Nanobody design against a Paenibacillus diguanylate cyclase

The target is a diguanylate cyclase from Paenibacillus, or possibly one domain of it.

Target sequence: MQSGTLIIDIDDFRSYNAAYGLQGGDLCLQWIGEVLTVVSEQHNALISRLRGGTFMLKLKNTTSQYSAKLAEEIRQHVLALQIQRESSGPSGVVTVSVGGAVQVPDENSNASELIEKASRALAQAKSEGKNRAIVV

Starting nanobody, numbered sequentially rather than by an antibody scheme: QVQLVETGGGLVQPGGSLKLSCAASGSTISSDVVGWYRQAPGKQRELVATMLTGGGTLSEDSVKGRFTISRDNAKNTVYLQMNSLKPEDTAVYYCNAVELGPDGNNYWGQGTQVTVSS

All structures and binding effects described here are computed predictions, not measurements.

The first design makes the swaps L58D and N106F in the starting nanobody. Predicted binding to the target is sharply reduced. In the parent, L58 in CDR2 rests against target W31, E34 and V35, and N106 in CDR3 hydrogen bonds to target Q82. The variant cannot be placed reliably on the target. A charged aspartate probably suits the greasy patch at W31 and V35 poorly, but the two swaps cannot be judged separately.

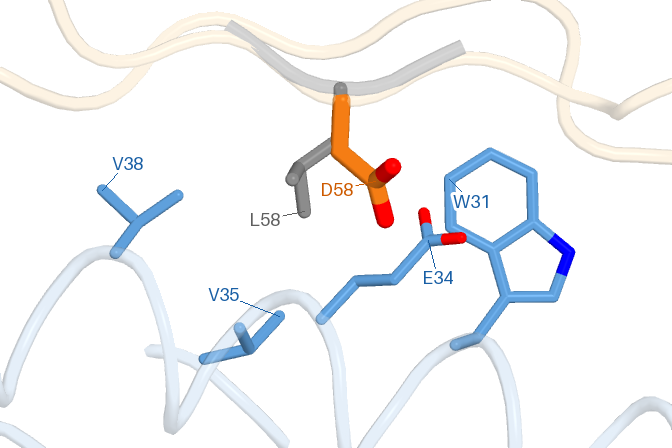
L58D overlaid on the parent's pose near target W31, E34, V35 and V38, with the old side chain gray, the new one orange and target residues blue. The close-ups each come from a single predicted structure, whose polar contacts are dashed; the text counts only contacts that most of the models share.

The T53K, G55S, S59Y variant is predicted to bind far worse. All three swaps are in CDR2. The parent's T53 lies against target H77 and hydrogen bonds to it, while its backbone bonds to target Q42 and H77. Binder G55 only grazes target Q42, as binder S59 does target W31 and E34. No dependable complex emerges, so disruption of the bonds around T53 is only a possible cause.

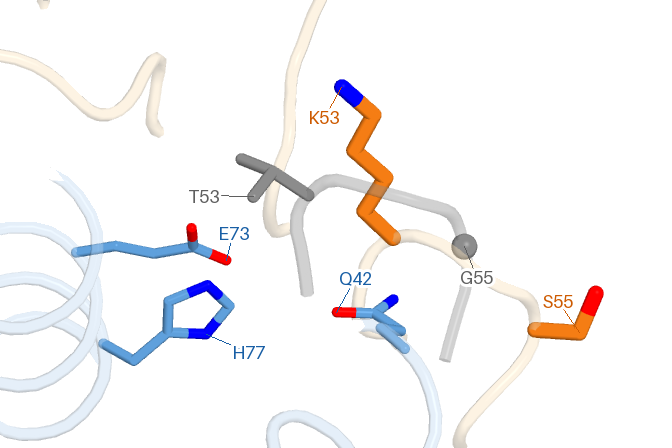
T53K and G55S with target Q42, E73 and H77.

Together, L58F, S59F and N106L make the modelled binding much weaker. The design puts aromatic rings at two CDR2 positions beside target W31 and E34, and removes the amide that bonds to target Q82. Its position on the target is uncertain, leaving crowding and the missing hydrogen bond both plausible.

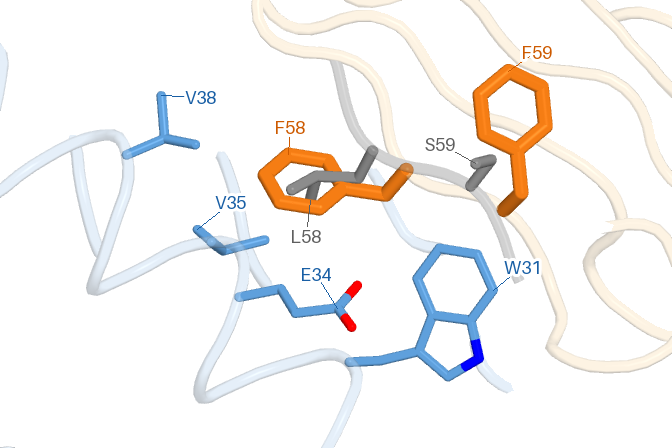
L58F and S59F with target W31, E34, V35 and V38.

After T50D alone, predicted binding is greatly reduced. T50 in CDR2 sits just within reach of target W31 and L81, and with aspartate there the nanobody has no convincing placement. The likely problem is the cost of stripping water from a charge beside two hydrophobic side chains.

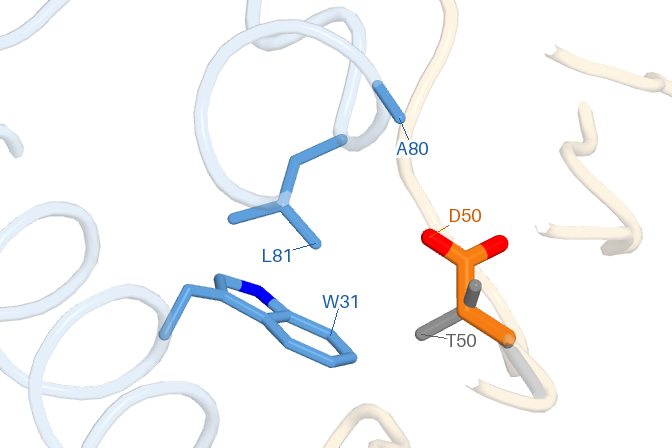
T50D overlaid on the parent's pose near target W31, A80 and L81.

The T53R, L58A, G101A variant is expected to bind far worse. It brings a long cation to the site facing target H77, trims the leucine covering target W31 and V35, and adds a methyl where the CDR3 backbone bonds to target Q76. Any of these could hurt, and there is no trustworthy complex to distinguish them.

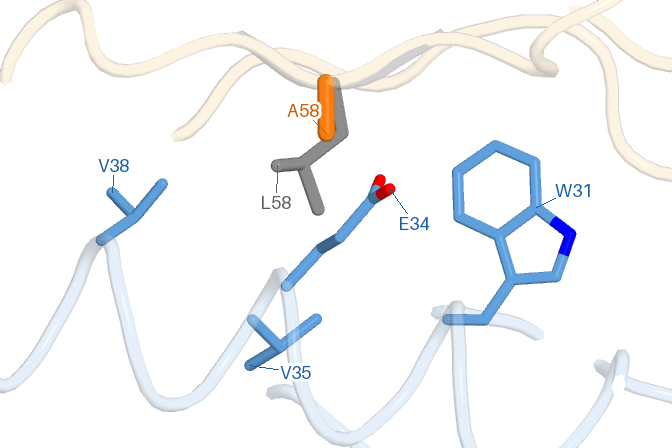
L58A overlaid on the parent's pose near target W31, E34, V35 and V38.

T50Y makes the nanobody bind far worse in the prediction. The threonine's light contact with target W31 and L81 gives way to a complex too uncertain to read. A large ring tipped with a hydroxyl may be hard to accommodate in this nonpolar spot. The starting nanobody is still the parent.

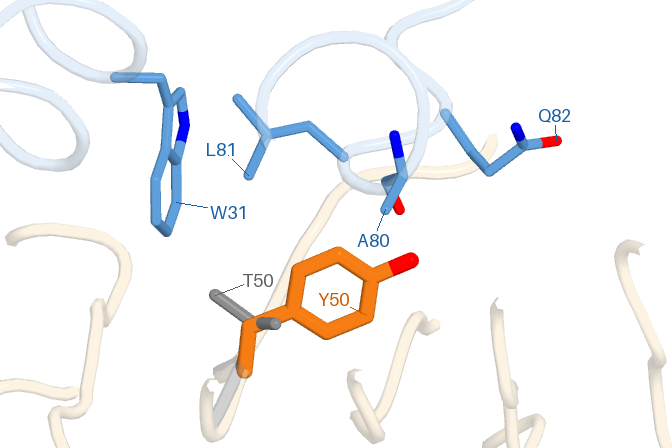
T50Y overlaid on the parent's pose near target W31, A80, L81 and Q82.

Predicted binding after G56A is greatly improved. The CDR2 glycine only skims target V38 and Q42, whereas alanine settles against V38. Elsewhere, framework Q44 gains contact with target Y20, and the backbone of binder T53 loses its bond to target H77. The methyl plausibly fills a small hydrophobic gap and may also steady the loop. This design becomes the parent.

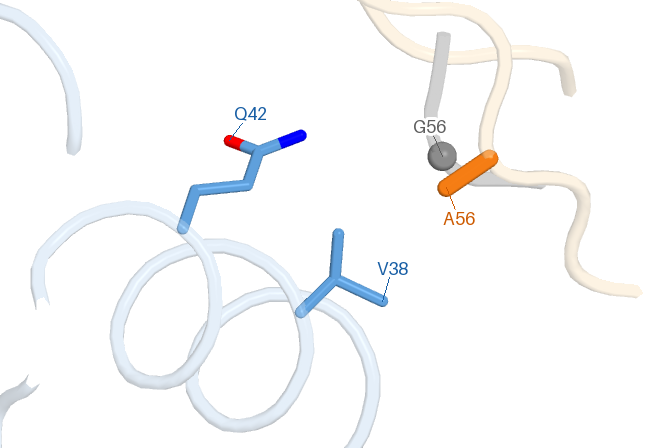
G56A with target V38 and Q42.

The L58F variant of this new parent is predicted to bind far worse. Phenylalanine keeps the leucine's contacts with target W31, E34 and V35 and adds V38, while binder D61 no longer sits near the like charge of target E34. These changes look favorable and do not explain the result. The ring may simply fit the helix surface less well than a branched chain.

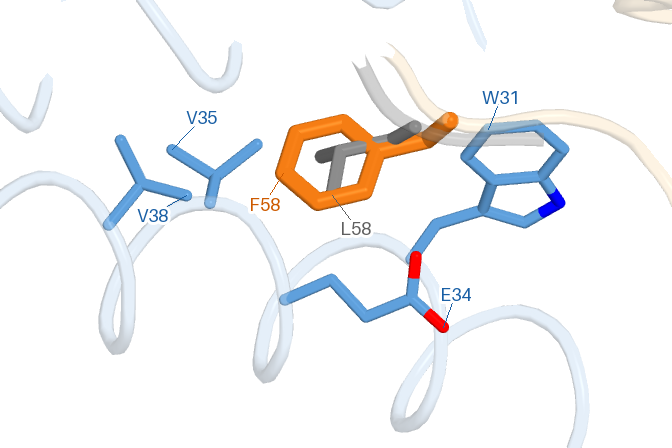
L58F with target W31, E34, V35 and V38.

Combining T50F, L52F and L58M in CDR2 weakens the computed binding. Each new side chain reaches further: F50 presses on target A80 and L81, F52 adds target V35 to its contacts with V38 and H77, and M58 adds target V38. Binder A56, however, loses its contact with V38. The larger residues may displace the useful alanine, though no single swap can be blamed.

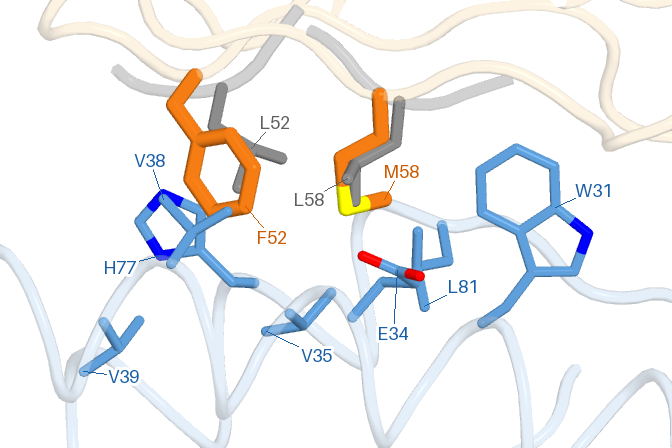
L58M and L52F with target W31, E34, V35, V38 and H77.

With L52I, T53I and L100H, predicted binding falls steeply. In the parent, L52 touches target V38 and H77, T53 hydrogen bonds to H77, and L100 in CDR3 leans on target Q76. The variant finds no reliable docking position. Isoleucine lacks the hydroxyl of T53, which may matter, but the other swaps also reshape contact surfaces.

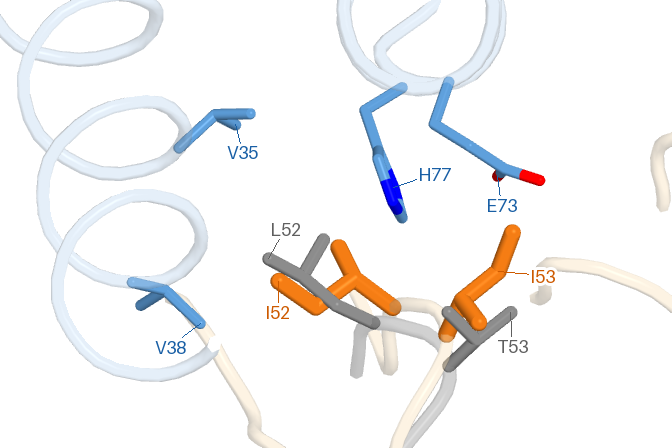
L52I and T53I with target V35, V38, E73 and H77.

The G54Y, G101N variant is expected to bind better. Where G54 in CDR2 merely brushes target Q42, tyrosine lies across target V38, Q42 and H77 and hydrogen bonds to E73. In CDR3, N101 loses the glycine's backbone bond to target Q76, and framework Y37 stops packing against target L81. The contacts suggest that the tyrosine supplies the gain, although it is not added alone. Both swaps are carried forward.

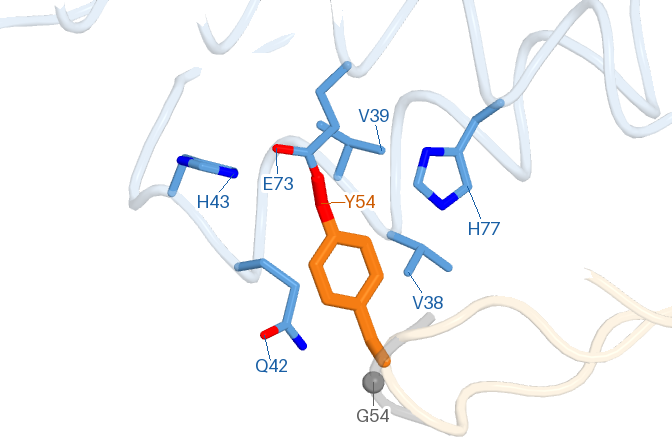
G54Y with target V38, Q42, H43, E73 and H77.

G104V makes the modelled binding weaker. This CDR3 glycine has no lasting contact with the target, and valine reaches target Q76 and L79. Meanwhile, binder Y54 comes away from target H77, and binder V98 from target Q82. The new contact may therefore come at the expense of the fit elsewhere. The parent is kept.

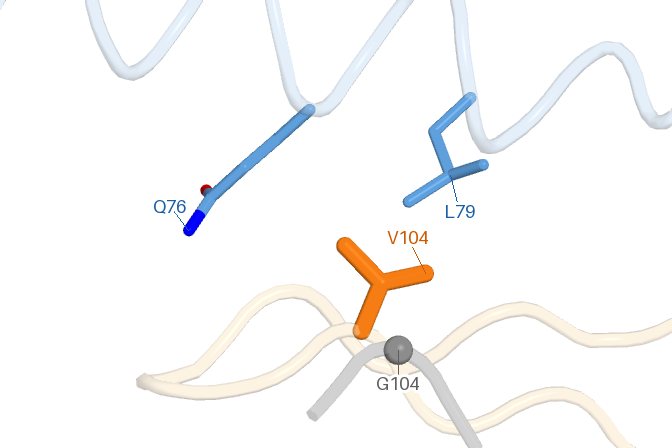
G104V with target Q76 and L79.

Predicted binding after Y54H is reduced. Histidine touches and hydrogen bonds to target Q42, but gives up the tyrosine's contacts with target V38 and H77 and its bond to E73. This suggests that the position benefits from a ring long enough to bridge the two target helices.

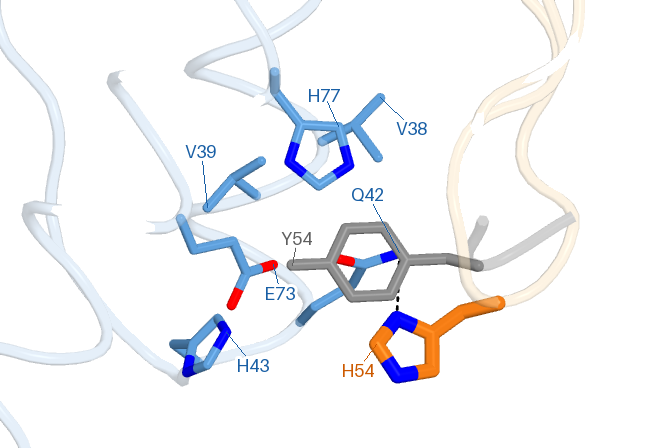
Y54H with target V38, Q42, H43, E73 and H77.

The D32Y, V98A, G104V variant is predicted to bind better. Position 32 in CDR1 makes no stable target contact before or after. In CDR3, A98 keeps target A80 but releases Q82, and V104 now covers target Q76, L79 and A80. Framework Y37 regains target L81, and framework Q44 reaches target Q84. Since G104V alone is unfavorable, its partners matter. A smaller residue at 98 may let the valine settle, but an effect of Y32 cannot be excluded. All three swaps enter the parent.

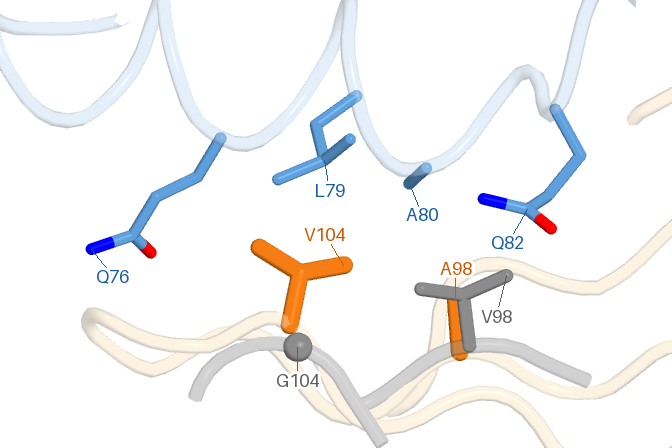
G104V and V98A with target Q76, L79, A80 and Q82.

N101W makes the computed binding far weaker. In the current parent, the N101 backbone hydrogen bonds to target Q76. The variant docks differently, with tryptophan against target Q30, G33, R49 and F55. These contacts belong to another arrangement, perhaps because the bulky ring does not fit the original one.

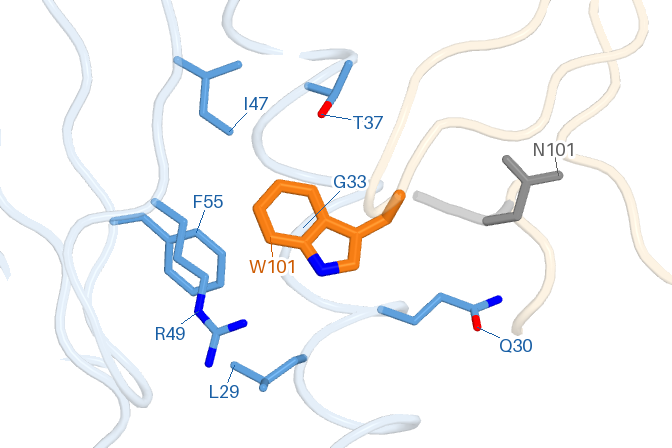
N101W, with the parent overlaid on the variant, near target Q30, G33, R49 and F55.

After L58V and V104T, predicted binding is reduced. V58 still meets target W31 and E34 but no longer V35, and T104 keeps target L79 and A80 but loses Q76. Binder L52 picks up target V35, apparently without making up the difference. Shorter reach at 58 and added polarity at 104 could each contribute.

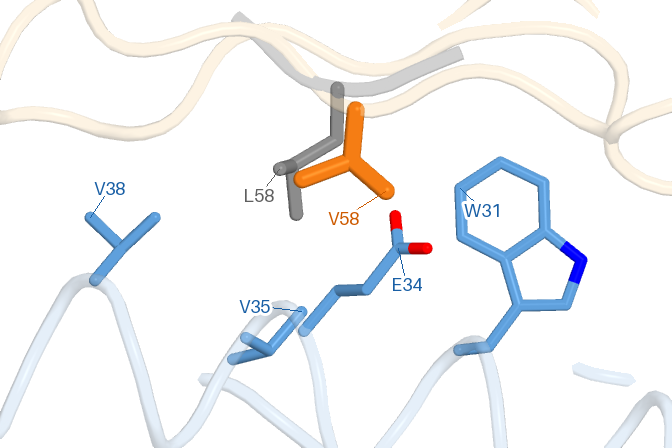
L58V with target W31, E34, V35 and V38.

The T50S, S59D variant is expected to bind far worse. S50 loses the threonine's faint contact with target W31 and stays near L81, while D59, like the serine before it, skirts target W31 and E34. Binder L58 also loses target V35, and binder Q44 loses target Q84. Repulsion between D59 and target E34 is a reasonable guess, but these modest contact changes do not fully explain so large a drop.

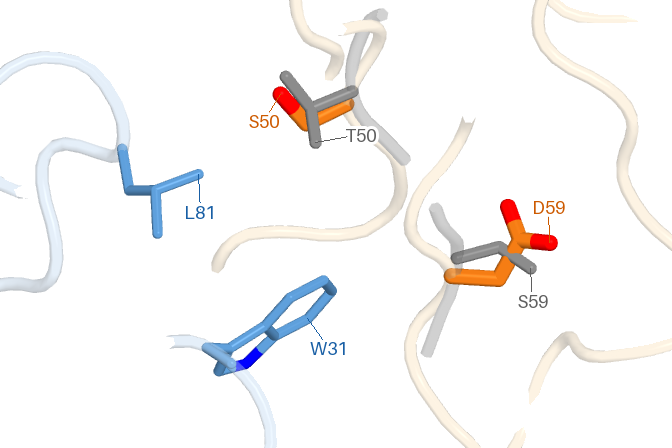
S59D and T50S with target W31 and L81.

N106R makes the nanobody bind much worse in the prediction. The parent's N106 rests against target Q82. The variant adopts a different orientation, in which arginine forms a salt bridge with target E41 and hydrogen bonds to target S40 and the T37 backbone. These polar contacts apparently do not compensate for leaving the parent's arrangement.

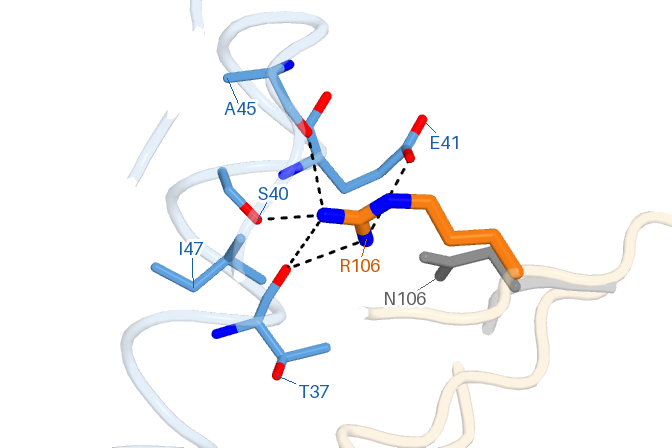
N106R, with the parent overlaid on the variant, near target T37, S40 and E41.

The best design overall carries D32Y, G54Y, G56A, V98A, G101N and G104V. It is predicted to bind far better than the starting nanobody, and its interface is modelled with confidence.

Final sequence: QVQLVETGGGLVQPGGSLKLSCAASGSTISSYVVGWYRQAPGKQRELVATMLTYGATLSEDSVKGRFTISRDNAKNTVYLQMNSLKPEDTAVYYCNAAELNPDVNNYWGQGTQVTVSS

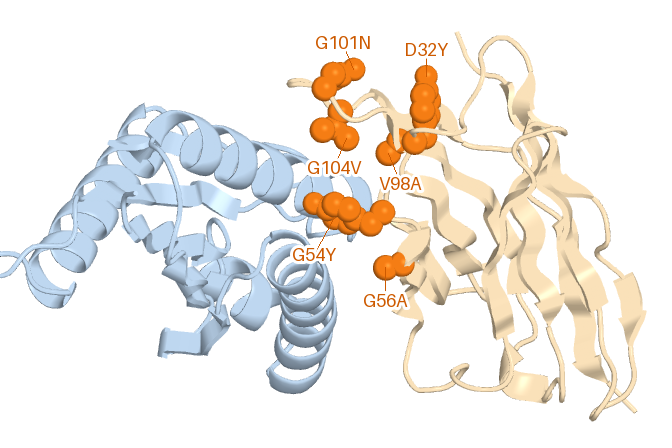
The final complex, with the target pale blue, the binder pale orange and the side chains that differ from the start as orange spheres.

The predictions favor a binder that covers two target helices, one bearing W31, V35 and V38 and the other Q76, H77, L79, A80 and L81, with closely sized, mostly nonpolar side chains. In CDR2, that means leucine at 58 over target W31 and V35, alanine at 56 against V38, and leucine at 52 between V38 and H77. Threonine remains the preferred residue at 50 and at 53, where it bonds to target H77. Tyrosine suits 54, which in the final complex lies on target V39 and Q42 and bonds to H43 and E73.

In CDR3, the predictions favor valine at 104 over target Q76, L79 and A80, though only when accompanied by A98 and the CDR1 residue Y32. Binder L100 rests on target Q76 and H77, and the backbone at 101 and 102 bonds to target Q76 and R75. The framework completes the interface: Y37, L47 and W108 cover target W31, L81 and Q82 between them, Q44 and R45 engage target Y20 and Q84, D61 bonds to target Q30, and K64 pairs with target E34.

The predictions disfavor acidic swaps near target W31 and E34, aromatic rings at binder 50 or 58, histidine in place of Y54, and tryptophan at 101 or arginine at 106, both of which change the docking. Extra contact alone is a poor guide, as several swaps that touch more of the target give weaker predicted binding.